Designing a minibinder for a MarR family regulator

The target is a MarR family winged helix-turn-helix transcriptional regulator from Leuconostoc pseudomesenteroides.

Target sequence: MATQNGNLIRQLIRVIDLKGQRLLSEQLKTTALTQQQLLTIQFIHHRPGIIQQDLVLALKRRAATISVALKTLENADLITRTVPDDNTRNKQLFLTQKGRLIAEQLDKAQQVVSEQLISNLSKSDQQDLISLLEKIK

Starting binder sequence: MKKSFKEVLEEFKKLRKELLEALDEMSLEEAKEEGNAFAIAFMKAAEEALEEELGSPDFDEDFQEFEDFLEEFDEAFEEKLDEKEKAENQ

Here is the predicted structure of the unmutated complex.
């Protein structure tokens, strides 16, 4: 029924992703931001104007966790909220200029980590791996 | 000698309790540094242990426990930082 190779591939993907997550945290330790705060900044960077309800759904994290991270980021002047028209319940989230500098550090760190993860593969092997993964996504 | 994931988890549960208790006596900056270092150390130790479990029947449950522990720590740590930030802003 299920193949041992399919299970092993899935488990390998999980361990590789864990390694990427750790390497990213190491690259960004000088920011003094928690992993949840960095994830939140990243998502707002890619979706400026997102409201908290949609952020909770998109991140699939507990609402309380997101709420604390947003409060901390707002207090640190890394995000702002904008109230559209006269409805205060639907605050839109944007990065400040300081928050965008952090998001740029995150983007650079992700590039470094991505290169580290594939550094043992030739260019040809990288293309073959991409092709194979495209067939199973 | 490599530690099993169960040994890693038991060790870090004890360290987590000690860290969270110690945060009240740290500055905000020190608390941020220590919490981030704890998370990185846990991920590194868990990565090594979980690599040894590839292909085993225990892998998926242990990986779930890793994810649960990290999320629980992140939540508790964020709450502690928020409390400290409020106290320092008074």
């Amino acid at each position: 029924m299920a193949t041992q190779n399919g299970n092993l591939i899935r488990q390998l993907i999980r361990v590789i992703d864990l390694k990427g997550q750790r390497l990213l945290s190491e690259q960004l330790k000088t920011t003094a931001l928690t992993q949840q705060q960095l994830l939140t900044i990243q998502f707002i960077h890619h979706r400026p104007g997102i409201i908290q309800q949609d952020l909770v759904l998109a991140l699939k994290r507990r609402a309380a966790t997101i709420s604390v991270a947003l409060k901390t980021l707002e207090n640190a002047d890394l995000i702002t909220r904008t109230v559209p028209d006269d409805n205060t319940r639907n605050k839109q989230l944007f990065l400040t200029q300081k928050g965008r500098l952090i998001a740029e550090q995150l983007d650079k760190a992700q590039q470094v980590v991505s290169e580290q993860l594939i550094s043992n593969l030739s260019k040809s092997d990288q293309q073959d791996l991409i092709s194979l993964l495209e067939k199973i996504k | 000698m490599k530690k099993s994931f169960k040994e890693v988890l038991e060790e870090f549960k004890k360290l987590r309790k000690e860290l969270l208790e110690a945060l009240d006596e740290m500055s905000l900056e020190e608390a941020k540094e220590e919490g981030n270092a704890f998370a990185i150390a846990f991920m590194k130790a868990a990565e090594e242990a979980l690599e040894e479990e590839l292909g085993s029947p225990d892998f998926d449950e242990d990986f779930q426990e890793f994810e649960d522990f990290l999320e629980e720590f992140d939540e508790a740590f964020e709450e502690k930082l928020d409390e400290k930030e409020k106290a320092e802003n008074q």

All structures and binding effects described here are computer predictions, not laboratory measurements.

1. Problem: The binder's Glu47, in helix 2, lies against target Leu18 and Lys19 and forms a salt bridge with Arg22, while its loop residue Leu54 touches target Gln11 and Leu12. What do E47Y and L54I do together? Solution: The pair is predicted to diminish binding, so the starting design remains the parent sequence. Tyr47 meets target Val15, Leu18 and Lys19, Ile54 shifts to Leu12 and Val15, and binder Glu51 loses Val15. The missing salt bridge is a plausible cause, though the mutations are not separated here.

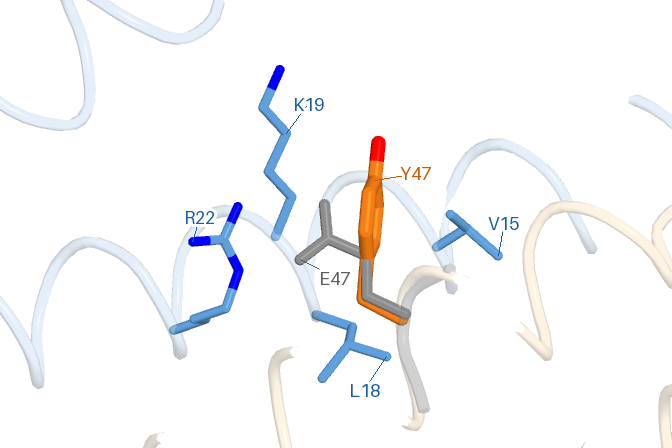
E47Y beside target Val15, Leu18, Lys19 and Arg22, with the old side chain gray, the new one orange and target residues blue. Only one of the repeated predictions is pictured each time, with dashes for its possible hydrogen bonds; the text follows the consensus of the predictions, so the two can differ.

2. Problem: Binder Glu85, late in helix 3, only grazes target Thr72 and Asn75. How does E85H affect binding? Solution: Predicted binding is about the same, and the parent sequence stays. His85 just brushes Asn75, so one marginal contact seems to replace another.

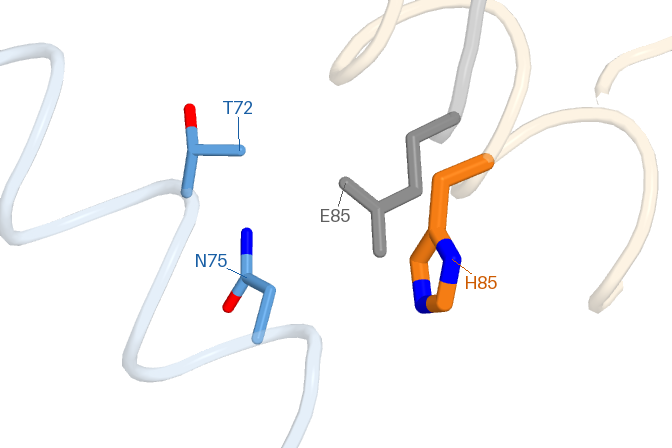
E85H with target Thr72 and Asn75.

3. Problem: In helix 3, binder Glu78 hydrogen-bonds to target Thr34 and rests against Gln36. What happens with E78A? Solution: The model shows no real change in binding, and the mutation is not kept. Ala78 touches target Val68 instead, while binder Glu71 picks up target Arg62. These contacts may offset the lost hydrogen bond.

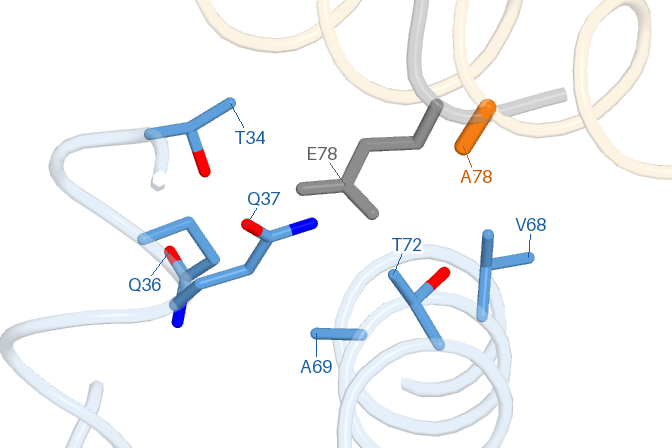
E78A with target Thr34, Gln36 and Val68.

4. Problem: Binder Phe59, early in helix 3, leans on target Gln11 and Val15. What does the more polar ring of F59H do? Solution: It is predicted to leave binding much as it is, so the parent sequence stands. His59 keeps only Gln11, and binder Glu67 loses its salt bridge to target Arg14. Neither that bridge nor the ring's contact with Val15 appears essential.

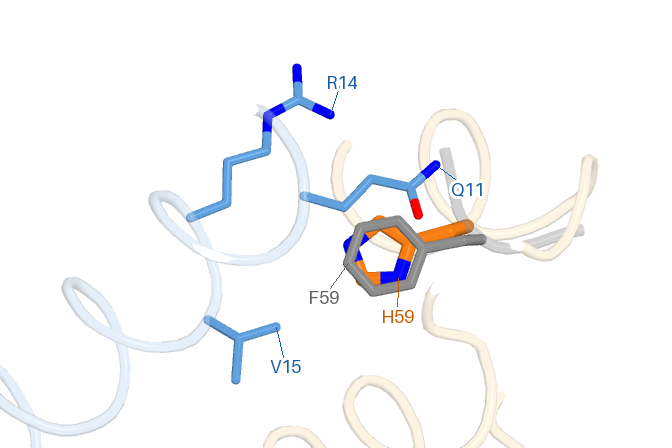
F59H with target Gln11, Arg14 and Val15.

5. Problem: In the binder's helix 2, Met43 nestles against target Leu18, Gln21, Arg22 and Gln35, while Leu50 hardly reaches Leu18. How does a design with M43F and L50E fare? Solution: It is predicted to diminish binding sharply and is discarded. Phe43 keeps those neighbors except Gln35, and Glu50 skims target Val15 and Leu18. A rigid ring may fit less well than flexible methionine, or a charge may be costly beside hydrophobic residues; either mutation could be responsible.

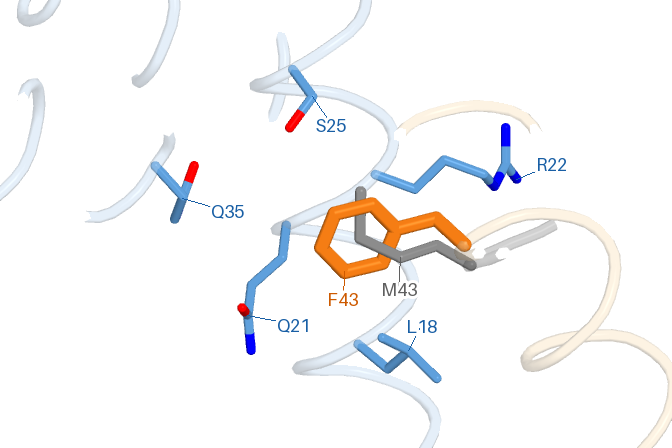
M43F with target Leu18, Gln21, Arg22 and Gln35.

6. Problem: Binder Asn36, in helix 2, makes a hydrogen bond to the backbone of target Leu33. What follows from N36A? Solution: Computed binding holds roughly steady, and Asn36 is retained. Ala36 has only a faint contact with target Lys29, and binder Glu71 takes over the hydrogen bond to target Thr65 from Glu75. The bond to Leu33 looks dispensable.

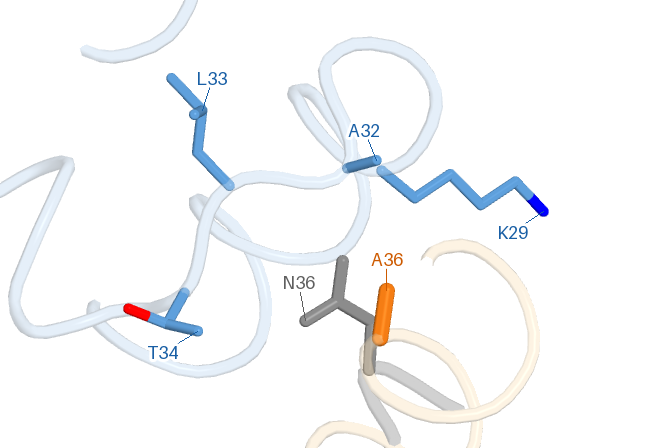
N36A with target Lys29, Ala32 and Leu33.

7. Problem: Binder Asp82, in helix 3, forms a salt bridge with target Lys71. What is the effect of D82I? Solution: This mutation is predicted to boost binding, and the design becomes the parent sequence. Ile82 lies against target Lys71 and Thr72. Lysine has a long hydrocarbon stem and threonine a methyl group, so covering them may be worth more than an exposed charge pair. Binder Glu71 also gains hydrogen bonds to target Arg62 and Thr65, but it does so in design 6 without benefit.

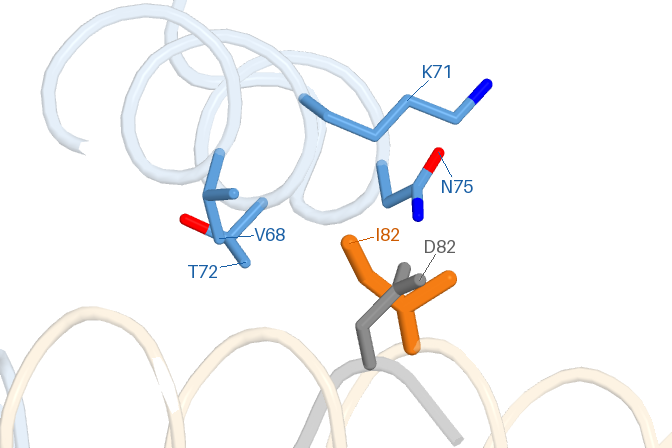
D82I with target Val68, Lys71 and Thr72.

8. Problem: Binder Lys44, in helix 2, rests on target Arg22. Does K44R alter binding? Solution: No appreciable change is predicted, and the parent sequence keeps its lysine. Arg44 forms a salt bridge with target Glu26 but also sits close to the positive charge of Arg22. The attraction and repulsion may cancel.

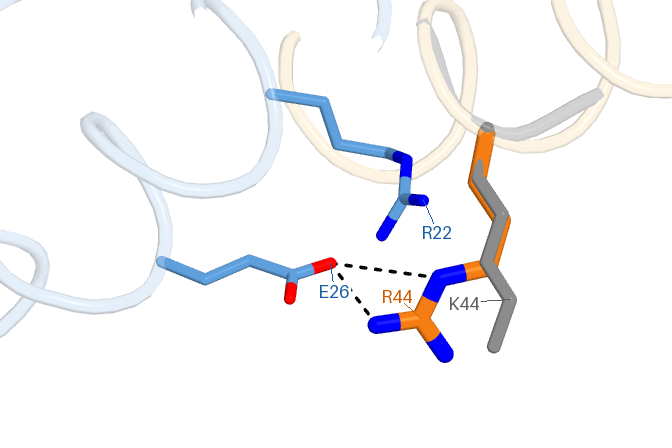
K44R with target Arg22 and Glu26.

9. Problem: In the parent sequence, loop residue Leu54 contacts target Leu8, Gln11 and Leu12. What comes of L54Y? Solution: Binding is expected to stay about level, and the mutation is set aside. Tyr54 still covers both leucines, though it leaves Gln11, and binder Met43 loses target Leu18. The ring apparently serves this hydrophobic patch about as well as leucine does.

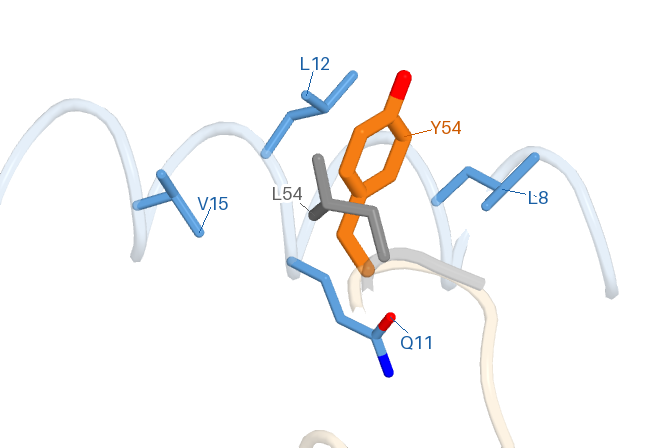
L54Y with target Leu8, Gln11 and Leu12.

10. Problem: Binder Glu75, in helix 3, pairs with target Arg62, hydrogen-bonds to Thr65 and touches Ala64 and Val68. What happens when E75A accompanies L54Y, at the loop site facing target Leu8, Gln11 and Leu12? Solution: The combination is predicted to diminish binding and is dropped. Tyr54 again covers the leucines, but Ala75 scarcely reaches Val68, and binder Asp74 lets go of target Gln36. Since L54Y alone is neutral, the likely cause is removing Glu75 with its charge pair and packing.

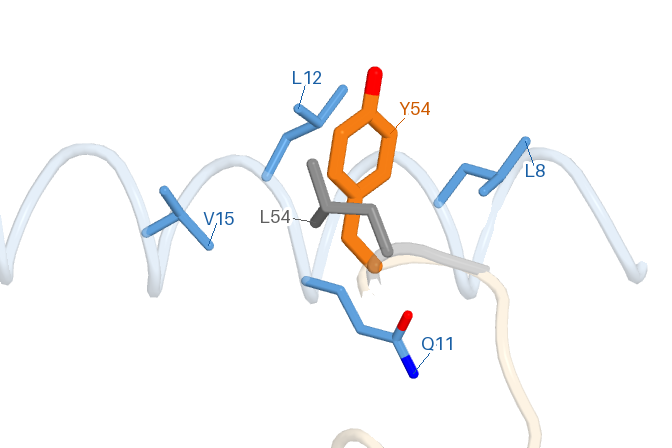
L54Y with target Leu8, Gln11, Leu12 and Val15.

11. Problem: Binder Glu47 lies along target Leu18 and Lys19 and pairs with Arg22. How does E47W perform on its own? Solution: Tryptophan is predicted to diminish binding greatly, so Glu47 stays. Like tyrosine in design 1, it touches target Val15, Leu18 and Lys19, forfeits the salt bridge and leaves binder Glu51 without its Val15 contact. This suggests that an acid suits these basic neighbors better than a bulky ring.

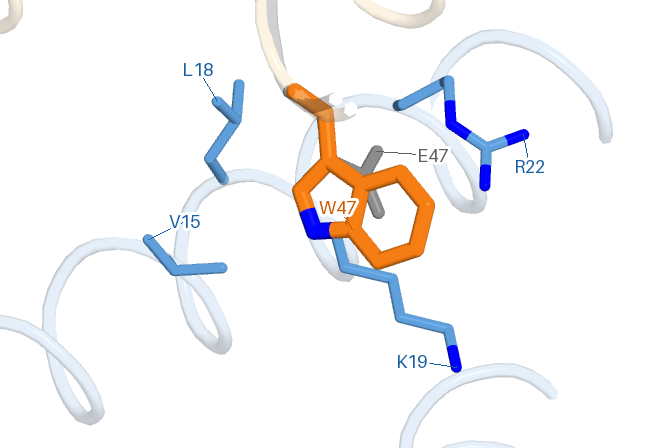
E47W with target Val15, Leu18, Lys19 and Arg22.

12. Problem: Binder Phe59 now touches target Gln11, Arg14 and Val15. What does the flexible hydrophobic side chain of F59M bring? Solution: Predicted binding is essentially unchanged, as is the parent sequence. Met59 contacts only Gln11, and binder Glu67 loses its bridge to Arg14. New hydrogen bonds to Gln11, from the binder's Ser56 backbone and Asp60, may compensate.

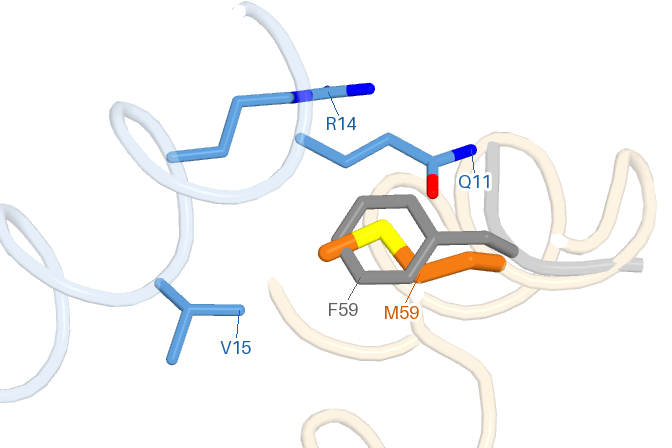
F59M with target Gln11, Arg14 and Val15.

13. Problem: What if F59N puts a small polar residue where binder Phe59 meets target Gln11, Arg14 and Val15? Solution: The prediction again shows little difference in binding, and Phe59 is kept. Asn59 touches Gln11 alone and the bridge from binder Glu67 to Arg14 disappears, while binder Phe63 gains Val15 and the Ser56 backbone bonds to Gln11. With histidine, methionine and asparagine all tolerated, position 59 seems undemanding.

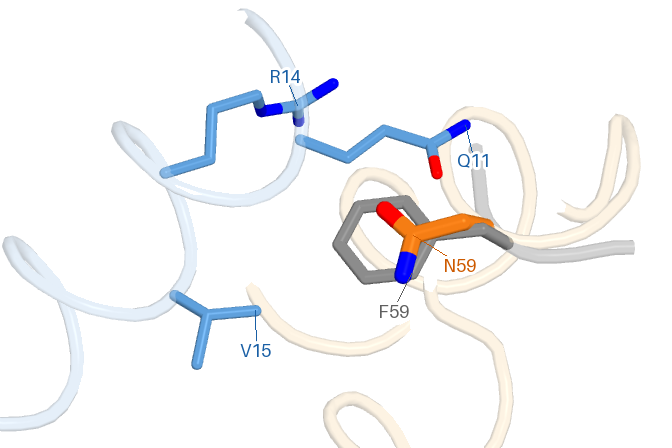
F59N with target Gln11, Arg14 and Val15.

14. Problem: Binder Glu75 engages target Arg62, Ala64, Thr65 and Val68. A helical turn away, Glu78 hydrogen-bonds to target Thr34 and the Ala69 backbone and touches Gln37 and Thr72. What do E75Y and E78R do together? Solution: They are predicted to diminish binding severely, and neither is adopted. Tyr75 retains only Ala64, while Arg78 still bonds to Thr34 and touches Gln37 and Val68. Binder Asp74 loses target Gln36. Swapping both acids for large side chains probably disturbs this polar network, though their shares are unclear from this design.

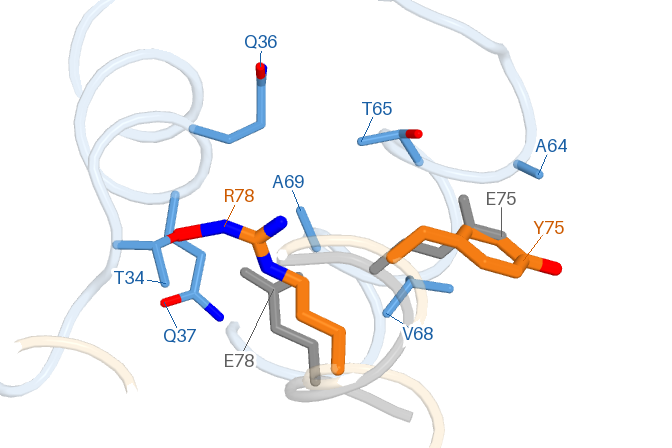
E78R and E75Y with target Thr34, Gln37, Ala64, Thr65, Val68 and Ala69.

15. Problem: Binder Met43 sits against target Leu18 and Arg22 in the parent sequence. What results from M43N? Solution: The model predicts that it diminishes binding, so methionine remains. Asn43 reaches only Arg22, and farther away the binder loses hydrogen bonds to target Gln36 and Thr65. A short amide is probably a poor substitute for a long nonpolar chain beside Leu18.

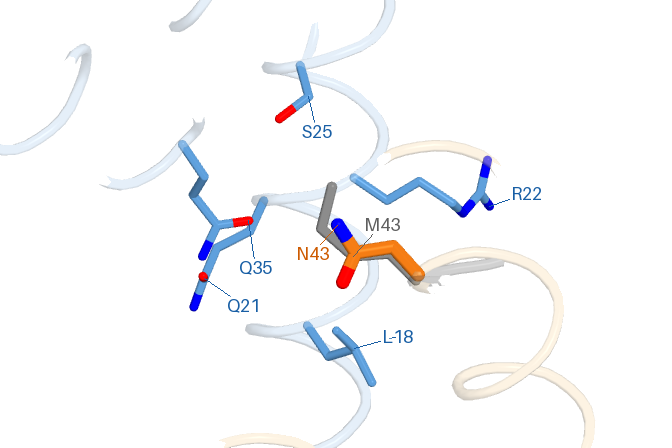
M43N with target Leu18, Gln21 and Arg22.

16. Problem: Binder Glu78 sits among target Thr34, Gln37, Ala69 and Thr72. What does E78R do alone? Solution: It is predicted to diminish binding markedly and is not carried forward. Arg78 finds no stable partner, and binder Glu71 and Asp74 lose their hydrogen bonds to target Arg62 and Gln36. Alanine is tolerated here in design 3, albeit in an earlier parent sequence, so arginine's bulk or positive charge may matter more than the missing glutamate.

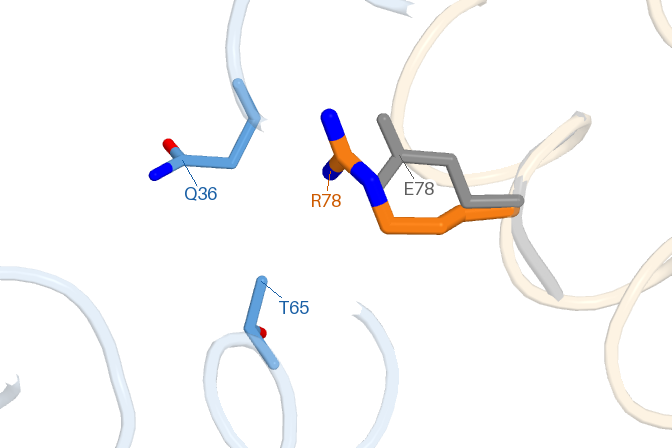
E78R with target Gln36 and Thr65, with the old binder superimposed on the new pose.

17. Problem: In the binder's helix 3, Glu67 pairs with target Arg14, and Glu75 pairs with Arg62 while touching Ala64, Thr65 and Val68. How do E67Y and E75N fare together? Solution: This design is expected to diminish binding, leaving the parent sequence in place. Both salt bridges vanish: Tyr67 grazes target Arg61, and Asn75 skims Ala64, Thr65 and Val68. The binder also loses contacts with target Thr34 and Gln36. Because the Glu67 bridge disappears harmlessly in the position 59 designs, E75N is the likelier cause, though it is not isolated.

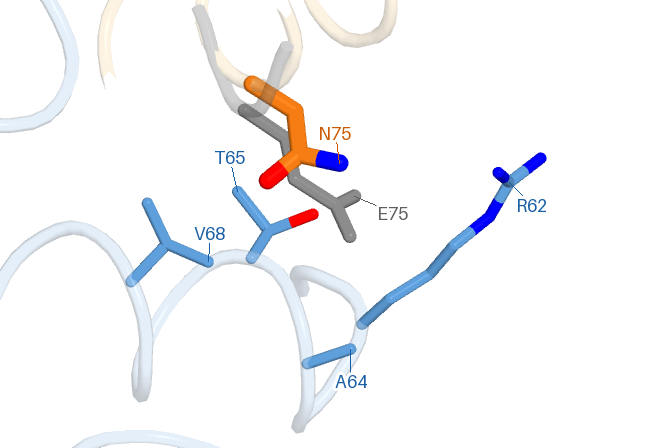
E75N with target Arg62, Ala64, Thr65 and Val68.

18. Problem: Binder Met43 and Glu47 both contact target Leu18 and Arg22, and Glu47 also touches Lys19. What happens with M43V plus E47W? Solution: The two are predicted to diminish binding drastically and are rejected. The model cannot place the binder with confidence, so no new contacts can be described. E47W alone already brings a large predicted loss, which leaves valine's part unknown.

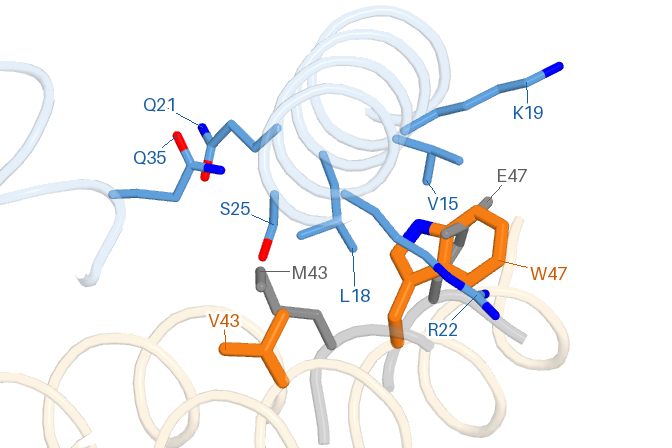
E47W and M43V with target Val15, Leu18, Lys19 and Arg22.

19. Problem: In the binder's helix 3, Glu72 only brushes target Arg62, and Glu85 now hydrogen-bonds to target Asn75. What is the effect of E72D with E85H? Solution: Together they are predicted to boost binding, and both join the parent sequence. Asp72 forms a salt bridge with Arg62, and His85 rests on Asn75. Binder Glu78 gains a hydrogen bond to target Thr72, and both it and Ile82 reach Val68, although Asp74 loses its bond to target Gln36. The shorter acid may be better placed for Arg62. E85H alone is neutral in design 2, but that parent sequence differs, so the credit stays with the pair.

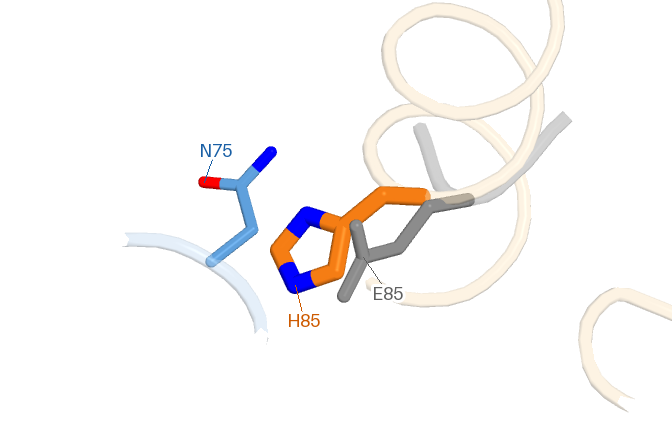
E85H with target Asn75.

The best design overall is design 19, which carries E72D, D82I and E85H. It has a confidently modelled interface and is predicted to bind better than the starting design.

Final binder sequence: MKKSFKEVLEEFKKLRKELLEALDEMSLEEAKEEGNAFAIAFMKAAEEALEEELGSPDFDEDFQEFEDFLEDFDEAFEEKLIEKHKAENQ

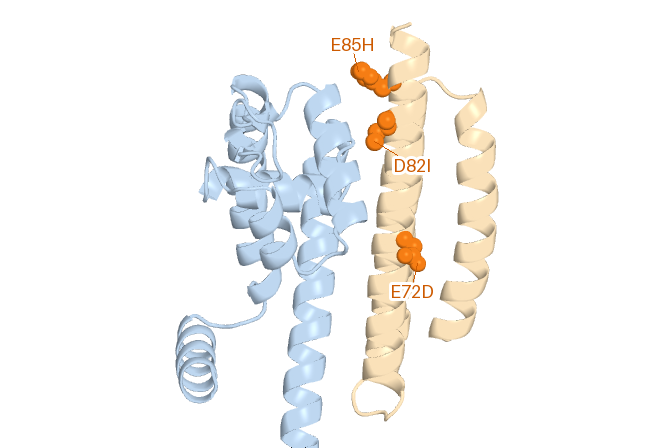
The final complex, with the target pale blue, the binder pale orange and the side chains that differ from the start as orange spheres.

What does this target want from a binder? Along helix 2, the predictions favor a long, flexible nonpolar residue at binder position 43, against target Leu18, and glutamate at 47, paired with target Arg22. In the following loop, leucine or tyrosine at 54 can cover the patch around target Leu12. Along helix 3, they favor acids facing target Arg62, with Glu75 the best supported and Glu71 and Asp72 beside it in the final model. Binder Glu78 fits between target Thr34 and Thr72, and isoleucine is preferred to aspartate at 82, over target Val68, Lys71 and Thr72.

The predictions argue against large aromatics at binder position 47, asparagine at 43 and arginine at 78, and every design that replaces Glu75 is predicted to lose binding, though always alongside another mutation. Positions 36, 44 and 59 tolerate the substitutions tried. Salt bridges need judging one at a time: those from binder Glu47 and Glu75 appear valuable, the one from Glu67 seems optional, and at 82 the model prefers nonpolar packing.